Interface edits in a minibinder against archaeal SdhD

The target was the archaeal succinate dehydrogenase subunit SdhD, or a domain of it: MSYEDRISDTLTKIGATITRGWYSVSERPERPPFGKELEYKVDELFWGKIHLRNEGDLYLLVISKDIFNWKDKISQLKVKGEIEDAAGGLLWLKENLDNLEEDMKYIKEYLSSLKK

The starting binder had 90 residues: SALKDAIFDELISIYEDIPYLHLSNIDDEEDFEEDFRELERRIRRLLRILRRLKREFPGDETIQNYYETAQYVYRKLLKLRREKREEFRQ

This is the structural model for those sequences.
Amino acid sequence: MSYEDRISDTLTKIGATITRGWYSVSERPERPPFGKELEYKVDELFWGKIHLRNEGDLYLLVISKDIFNWKDKISQLKVKGEIEDAAGGLLWLKENLDNLEEDMKYIKEYLSSLKK
Amino acid sequence: SALKDAIFDELISIYEDIPYLHLSNIDDEEDFEEDFRELERRIRRLLRILRRLKREFPGDETIQNYYETAQYVYRKLLKLRREKREEFRQ
Repeated sequence: MSYEDRISDTLTKIGATITRGWYSVSERPERPPFGKELEYKVDELFWGKIHLRNEGDLYLLVISKDIFNWKDKISQLKVKGEIEDAAGGLLWLKENLDNLEEDMKYIKEYLSSLKK
Repeated sequence: SALKDAIFDELISIYEDIPYLHLSNIDDEEDFEEDFRELERRIRRLLRILRRLKREFPGDETIQNYYETAQYVYRKLLKLRREKREEFRQ
């Protein structure tokens, strides 16, 4: 089972829909890709992208449309992944497969608890 | 609203192009500066729109959030240019 397949299975386990399957990304069309991306949606509050670098580094982009500022939430977040950036409704985490599943379950619950 | 959705989509697009996905991997200085100028034009346009919307809807928390996010994205873009220019001098 490929690493891409394992990531996709992880997303399915947490209830996410894959809205765009894996596609290669490069700086310019004529240059070799530096990684792959996949687009997912858990619900209207929680969607985004997975980015897999050629070197194997895995990143999770969480997009939460109506959250005011992830930066104000950092101290509350109990994520295992490394927070690379947080701004407005955008949260960027460096992950591995084990942390990815745990963190996405946590984020799903966290965002649900904020909605009235 | 359709306008808020368009602003958010554009913010996401600009944010994804900055240091972790596309712009940080450009090794050609001329290509980097060209791409930087395009992103700068896009974020400055969003800031102009958001400043107007803040005046028209001063209590709208979503507009305020998008404005603060756009300011952060712009500062991040400027920081990246500074760092890349130093790298190119090497």

All structures and binding effects were computed from models of the interface, not measured.

The first step made the helix 1 edit F8->Y, where the phenylalanine had rested against target I63 and K65. In predicted binding, the starting design had the advantage and remained the working design. The tyrosine kept those contacts and reached target W47, while binder I12 shifted from target W47 to L90. The added hydroxyl may have suited this largely nonpolar patch poorly.

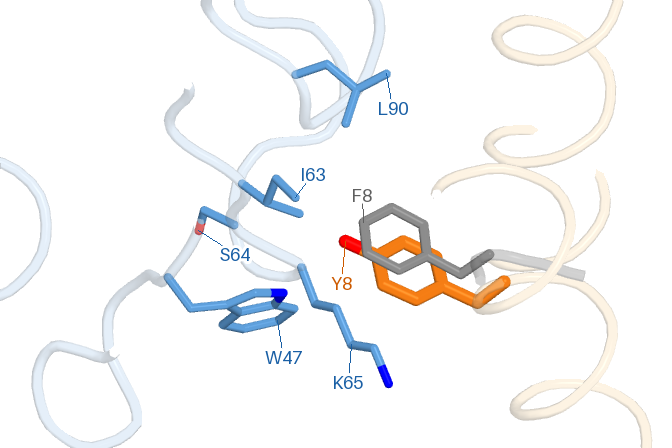
Binder edit F8->Y, with the old side chain gray, the new one orange, and target residues including W47, I63 and K65 blue. Only one of the repeated predictions is pictured each time, with dashes for its possible hydrogen bonds; the text counts only contacts that most of the models share.

Step 2 made N65->R in helix 3, where the asparagine had lain against target F68. The variant was predicted to lose affinity. The arginine left F68 and only grazed target I67, suggesting that the long, charged side chain fitted less well beside the ring.

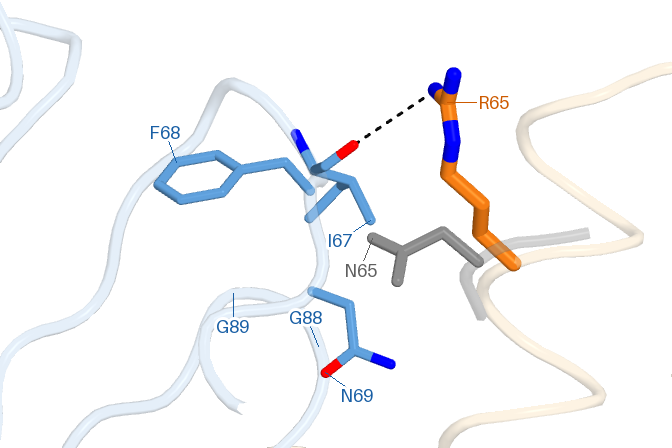
Binder edit N65->R with target I67, F68 and N69.

Step 3 combined E16->F, D28->Y and D35->G. E16 had contacted target L61 and paired with K49, D28 had brushed target R31, and D35 had paired with target R28. The computed effect on binding was neutral. F16 still touched target K49 and L61, Y28 found no stable partner, and both G35 and binder D31 lacked the former salt bridges to target R28. Nonpolar packing may have offset the lost charge pairs.

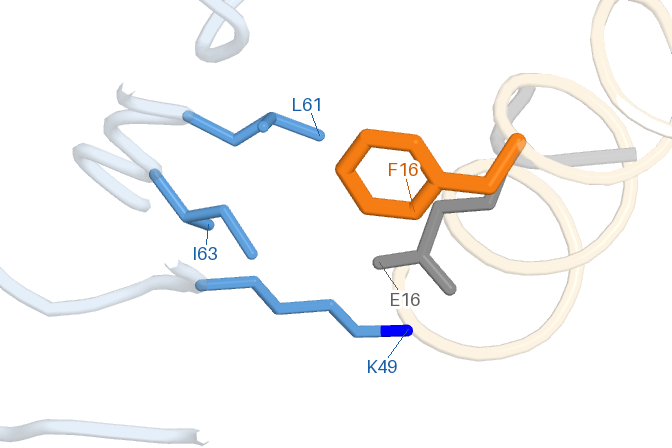
Binder edit E16->F with target K49, L61 and I63.

Step 4 made Y15->K, E34->D and T69->M. Y15 had hydrogen-bonded to target D85 and touched L90, E34 had paired with target R28, and T69 had sat against target A87 and G88. The model indicated a weaker interface. It could not place the binder reliably, so no contacts explained the loss.

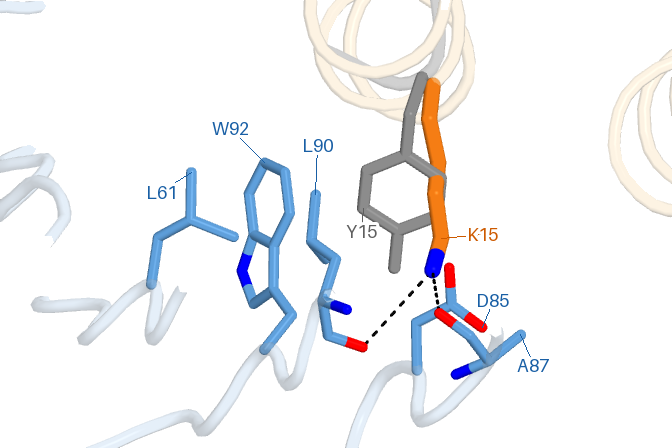
Binder edit Y15->K with target D85, A87 and L90.

Step 5 joined Y15->N, beside target D85 and L90, with Y20->L and N25->A. Y20 had touched target W92 and made a backbone hydrogen bond to R53, and N25 had touched target F34. The binding prediction favored the working design. On the target, N15 kept L90 but lost D85, L20 moved to F34, and A25 only skimmed E27. The lost hydrogen bonds may have contributed, but no edit was isolated.

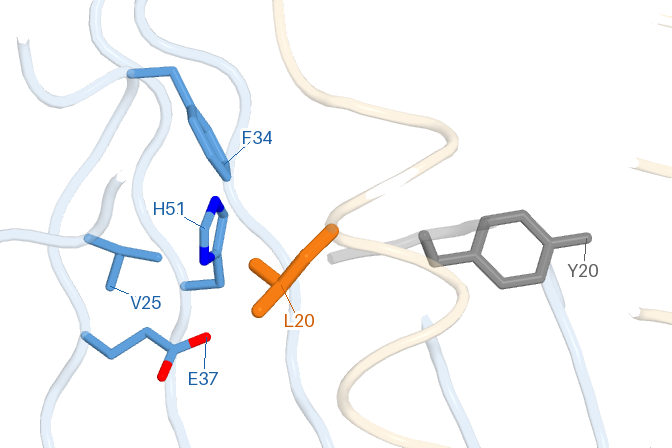
Binder edit Y20->L, the old binder overlaid on the new pose, with target V25, F34, E37 and H51.

Step 6 made D5->Y, E61->L and T69->I. D5 had formed a salt bridge with target K65, E61 had no lasting contact, and T69 had met target A87 and G88. The variant showed a large loss of predicted affinity. No reliable pose emerged, leaving the cause open, although step 4 had also put a larger, nonpolar residue at binder position 69.

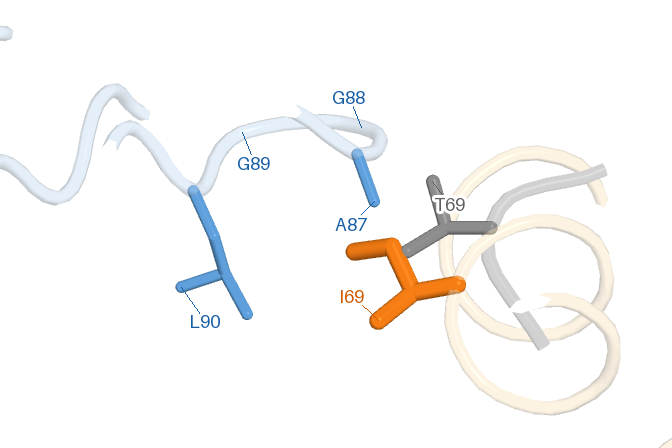
Binder edit T69->I with target A87, G88, G89 and L90.

Step 7 made Y15->Q alone, replacing the helix 1 ring that had engaged target D85 and L90. The computed effect on binding was strongly favorable, and the variant became the working design. Q15 kept target L90 and hydrogen-bonded to the backbone of A87, while binder L23 gained target Y59 and a backbone hydrogen bond to R53. Glutamine probably had the reach for a bond that the shorter asparagine had missed, and removing the ring may have let the helix settle.

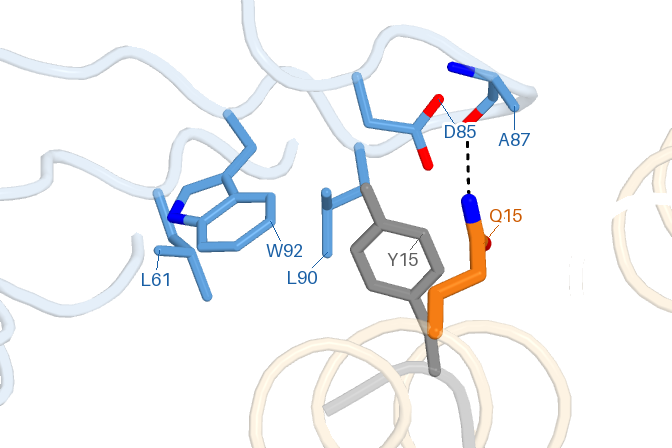
Binder edit Y15->Q with target D85, A87 and L90.

Step 8 made D31->E in helix 2, where the aspartate had paired with target R28 and R31 and made a backbone hydrogen bond to R28. The modelled interface was about as strong, and the edit was not kept. Glutamate lost the hydrogen bond and approached the like charge of target E30, but its preserved salt bridges apparently sufficed.

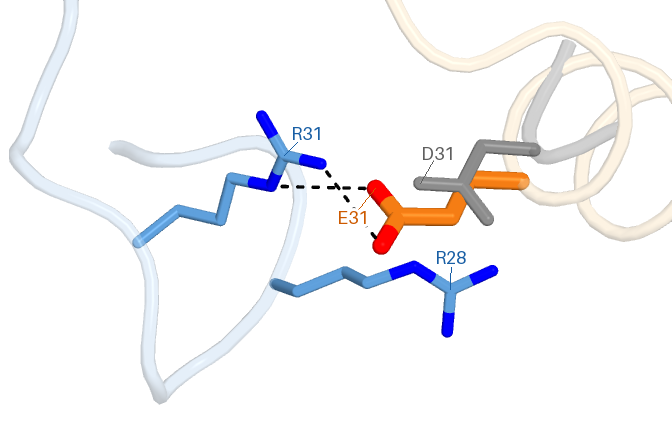
Binder edit D31->E with target R28 and R31.

Step 9 made E16->I and P19->L in helix 1, where E16 had paired with target K49 and P19 had touched target W92. The variant had the advantage in predicted binding, and both edits were carried forward. I16 nestled against target K49, L61 and L90, and L19 stayed on target W92. Nonpolar packing may have outweighed the salt bridge, and removing proline may have steadied the helix.

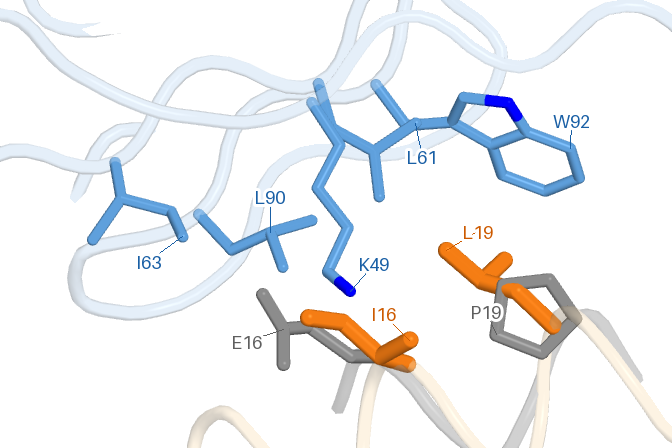
Binder edits E16->I and P19->L with target K49, L61, L90 and W92.

Step 10 made N25->Q at a loop position that by then had no stable partner. The variant kept its predicted affinity and was not adopted. Q25 only brushed target R53, probably too lightly to matter.

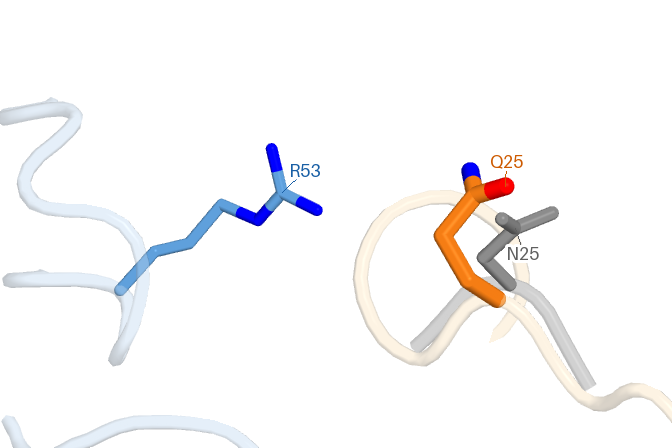
Binder edit N25->Q with target R53.

Step 11 made E34->Q in helix 2, where the glutamate had paired with target R28. The expected effect on binding was neutral, so E34 stayed. Q34 lay against the same arginine and hydrogen-bonded to it, apparently making up for the salt bridge.

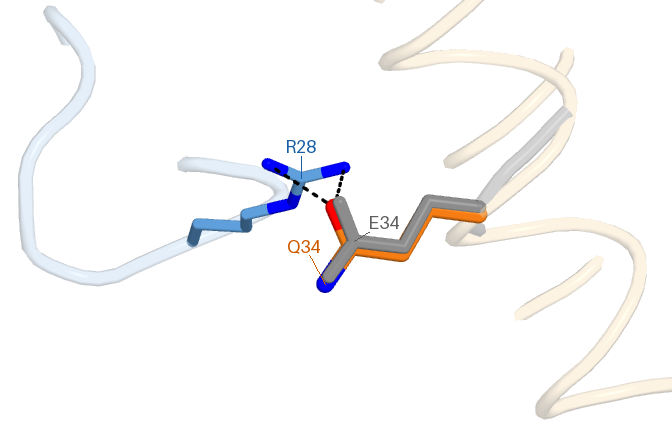
Binder edit E34->Q with target R28.

Step 12 made I16->R and S24->T. I16 had contacted target K49, L61 and L90, and S24 had contacted target F34. The model predicted a weakened interface. R16 traded its contacts for target W92 and lay near the positive K49, while T24 kept target F34 and added E27. Repulsion and lost packing were plausible causes, though the edits were not separated.

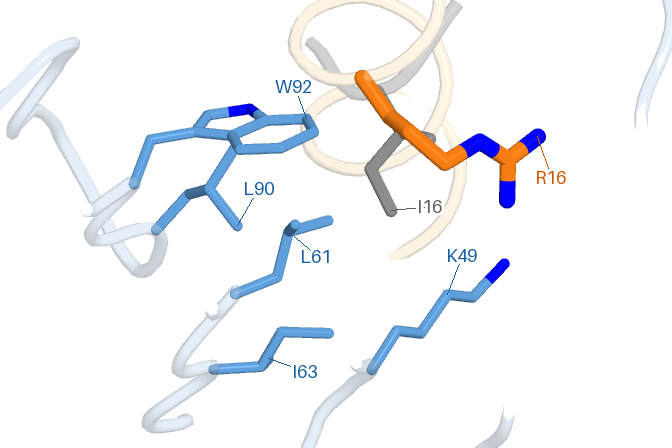
Binder edit I16->R with target K49, L61, L90 and W92.

Step 13 made Q15->M, L23->D and N65->Q. Q15 and N65 had hydrogen-bonded to the target backbone at A87 and F68, respectively, and L23 had sat among target F34, R53, Y59 and W92. The working design came out ahead in predicted binding. M15 lost its hydrogen bond, and Q65 kept its own but lost the packing against target F68. D23 formed a salt bridge with target R53 but left Y59 and W92. The new charge pair apparently could not repay these losses.

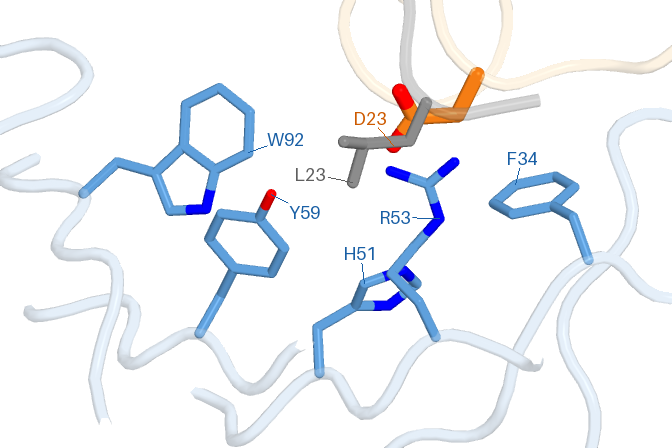
Binder edit L23->D with target F34, R53, Y59 and W92.

Step 14 made L19->N, where the leucine had leaned on target W92. The variant retained its predicted affinity, and L19 stayed. N19 still touched target W92 and added a hydrogen bond to D85, suggesting that this position did not require a nonpolar side chain.

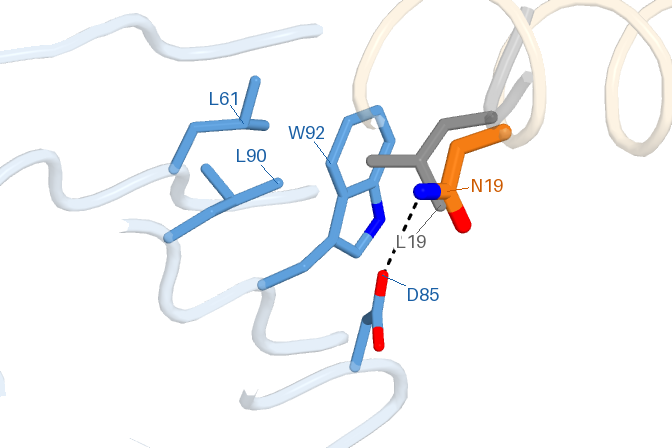
Binder edit L19->N with target D85 and W92.

Step 15 made S24->Q at the end of helix 1, beside target F34. The computed effect on binding was neutral, and the edit was dropped. Q24 kept target F34 and hydrogen-bonded to R31, but binder D17 and D35 came near the negative target E27, possibly cancelling any gain.

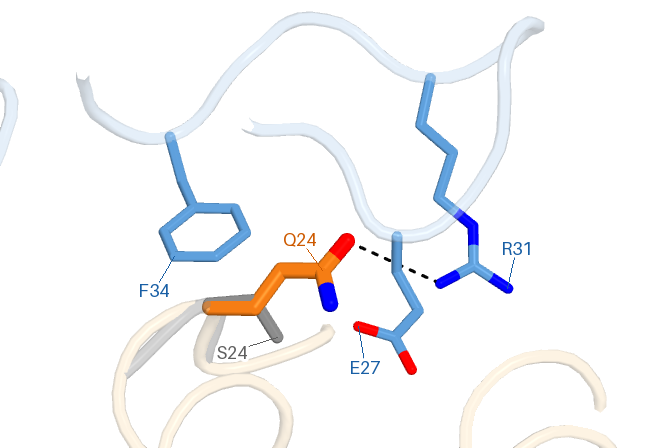
Binder edit S24->Q with target E27, R31 and F34.

Step 16 made K4->Y, K54->R and T62->E, one in each helix. Neither lysine had a lasting contact, and T62 had only grazed target F68. The model predicted a stronger interface, and all three edits entered the working design. The new residues engaged the target no more than the old, although binder F8 regained target W47. The contacts did not clearly explain the gain.

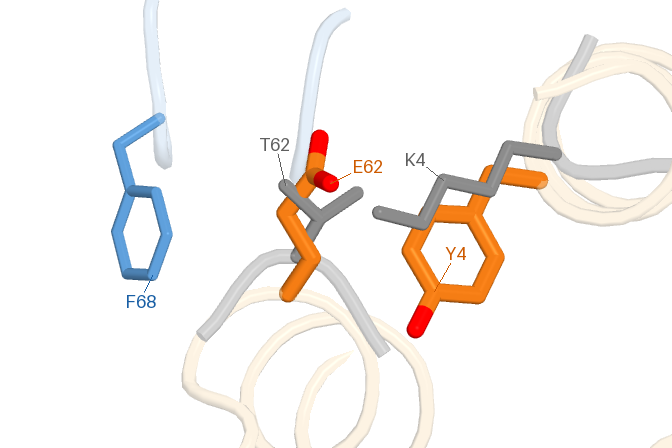
Binder edits T62->E and K4->Y with target F68.

Step 17 made F8->R and H22->A. F8 had lain among target W47, I63, K65 and G89, and H22 had skimmed target W92. Predicted binding favored the working design. R8 turned to hydrogen-bond with the target backbone at S64 and I67, A22 had no stable contact, and binder D5 lost its salt bridge to target K65. The polar bonds probably did not replace the aromatic packing, though H22->A may have contributed.

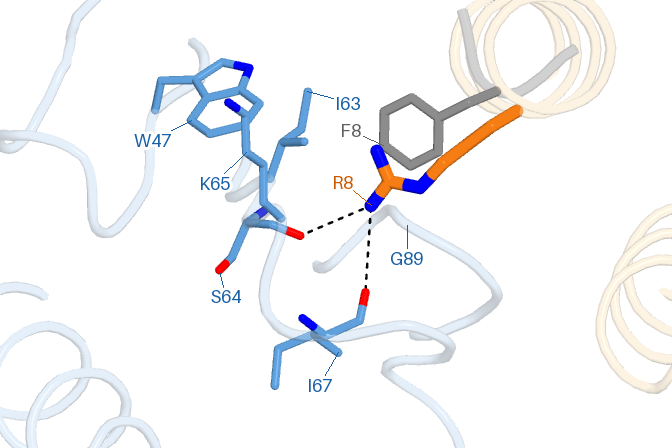
Binder edit F8->R with target W47, I63, S64 and I67.

Step 18 made I16->L, S24->Q and D27->E. I16 had touched target K49, L61 and L90, S24 had touched target F34, and the loop residue D27 had no regular partner. The variant lost predicted affinity and was set aside. L16 no longer reached target K49, Q24 hydrogen-bonded to target R31, binder E27 stayed free, and binder F8 lost target W47. Since S24->Q alone had been neutral, side-chain shape at position 16 was a plausible but unproven cause.

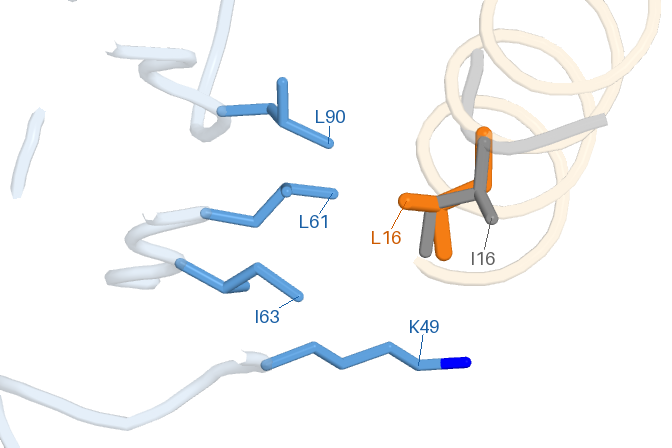
Binder edit I16->L with target K49, L61 and L90.

The best design came from step 16 and was predicted to bind far better than the start, with a confidently modelled interface. It carried K4->Y, Y15->Q, E16->I, P19->L, K54->R and T62->E.

Its sequence was: SALYDAIFDELISIQIDILYLHLSNIDDEEDFEEDFRELERRIRRLLRILRRLRREFPGDEEIQNYYETAQYVYRKLLKLRREKREEFRQ

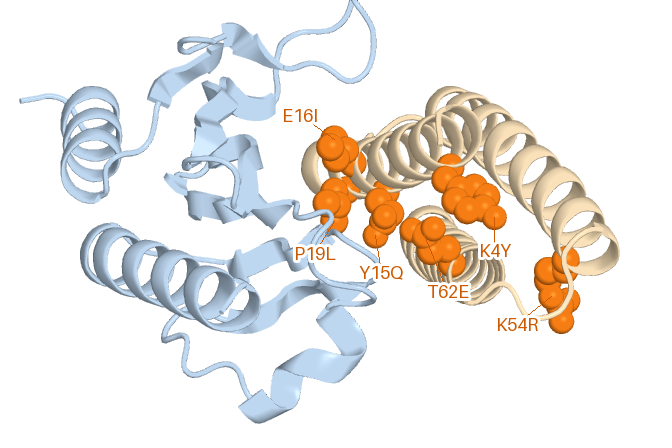
The final complex, with the target pale blue, the binder pale orange and side chains that differ from the start as orange spheres.

Overall, the predictions favored a mostly nonpolar helix 1 face against the target's strands. Binder F8 and I12 covered the patch around target W47, I63 and G89, I16 met target K49, L61 and L90, and Y20 and L23 lay around target F34, with L23 reaching target Y59 and W92. Within this face, the clearest preference was for glutamine at binder position 15, hydrogen-bonded to the backbone of target A87.

At the edges, the favored design set acidic D5 against target K65, and D31, E34 and D35 against target R28. In helix 3, the small polar N65 and T69 met target F68, N69 and A87, while Y72 and K76 engaged target D85. Binder positions 19, 24, 25, 31 and 34 each tolerated a polar substitution. The predictions disfavored tyrosine at binder position 8 and arginine at 65. Less certainly, because the edits came in groups, they also argued against arginine at 8 or 16, leucine at 16, lysine, asparagine or methionine at 15, aspartate at 23, and larger nonpolar residues at 69.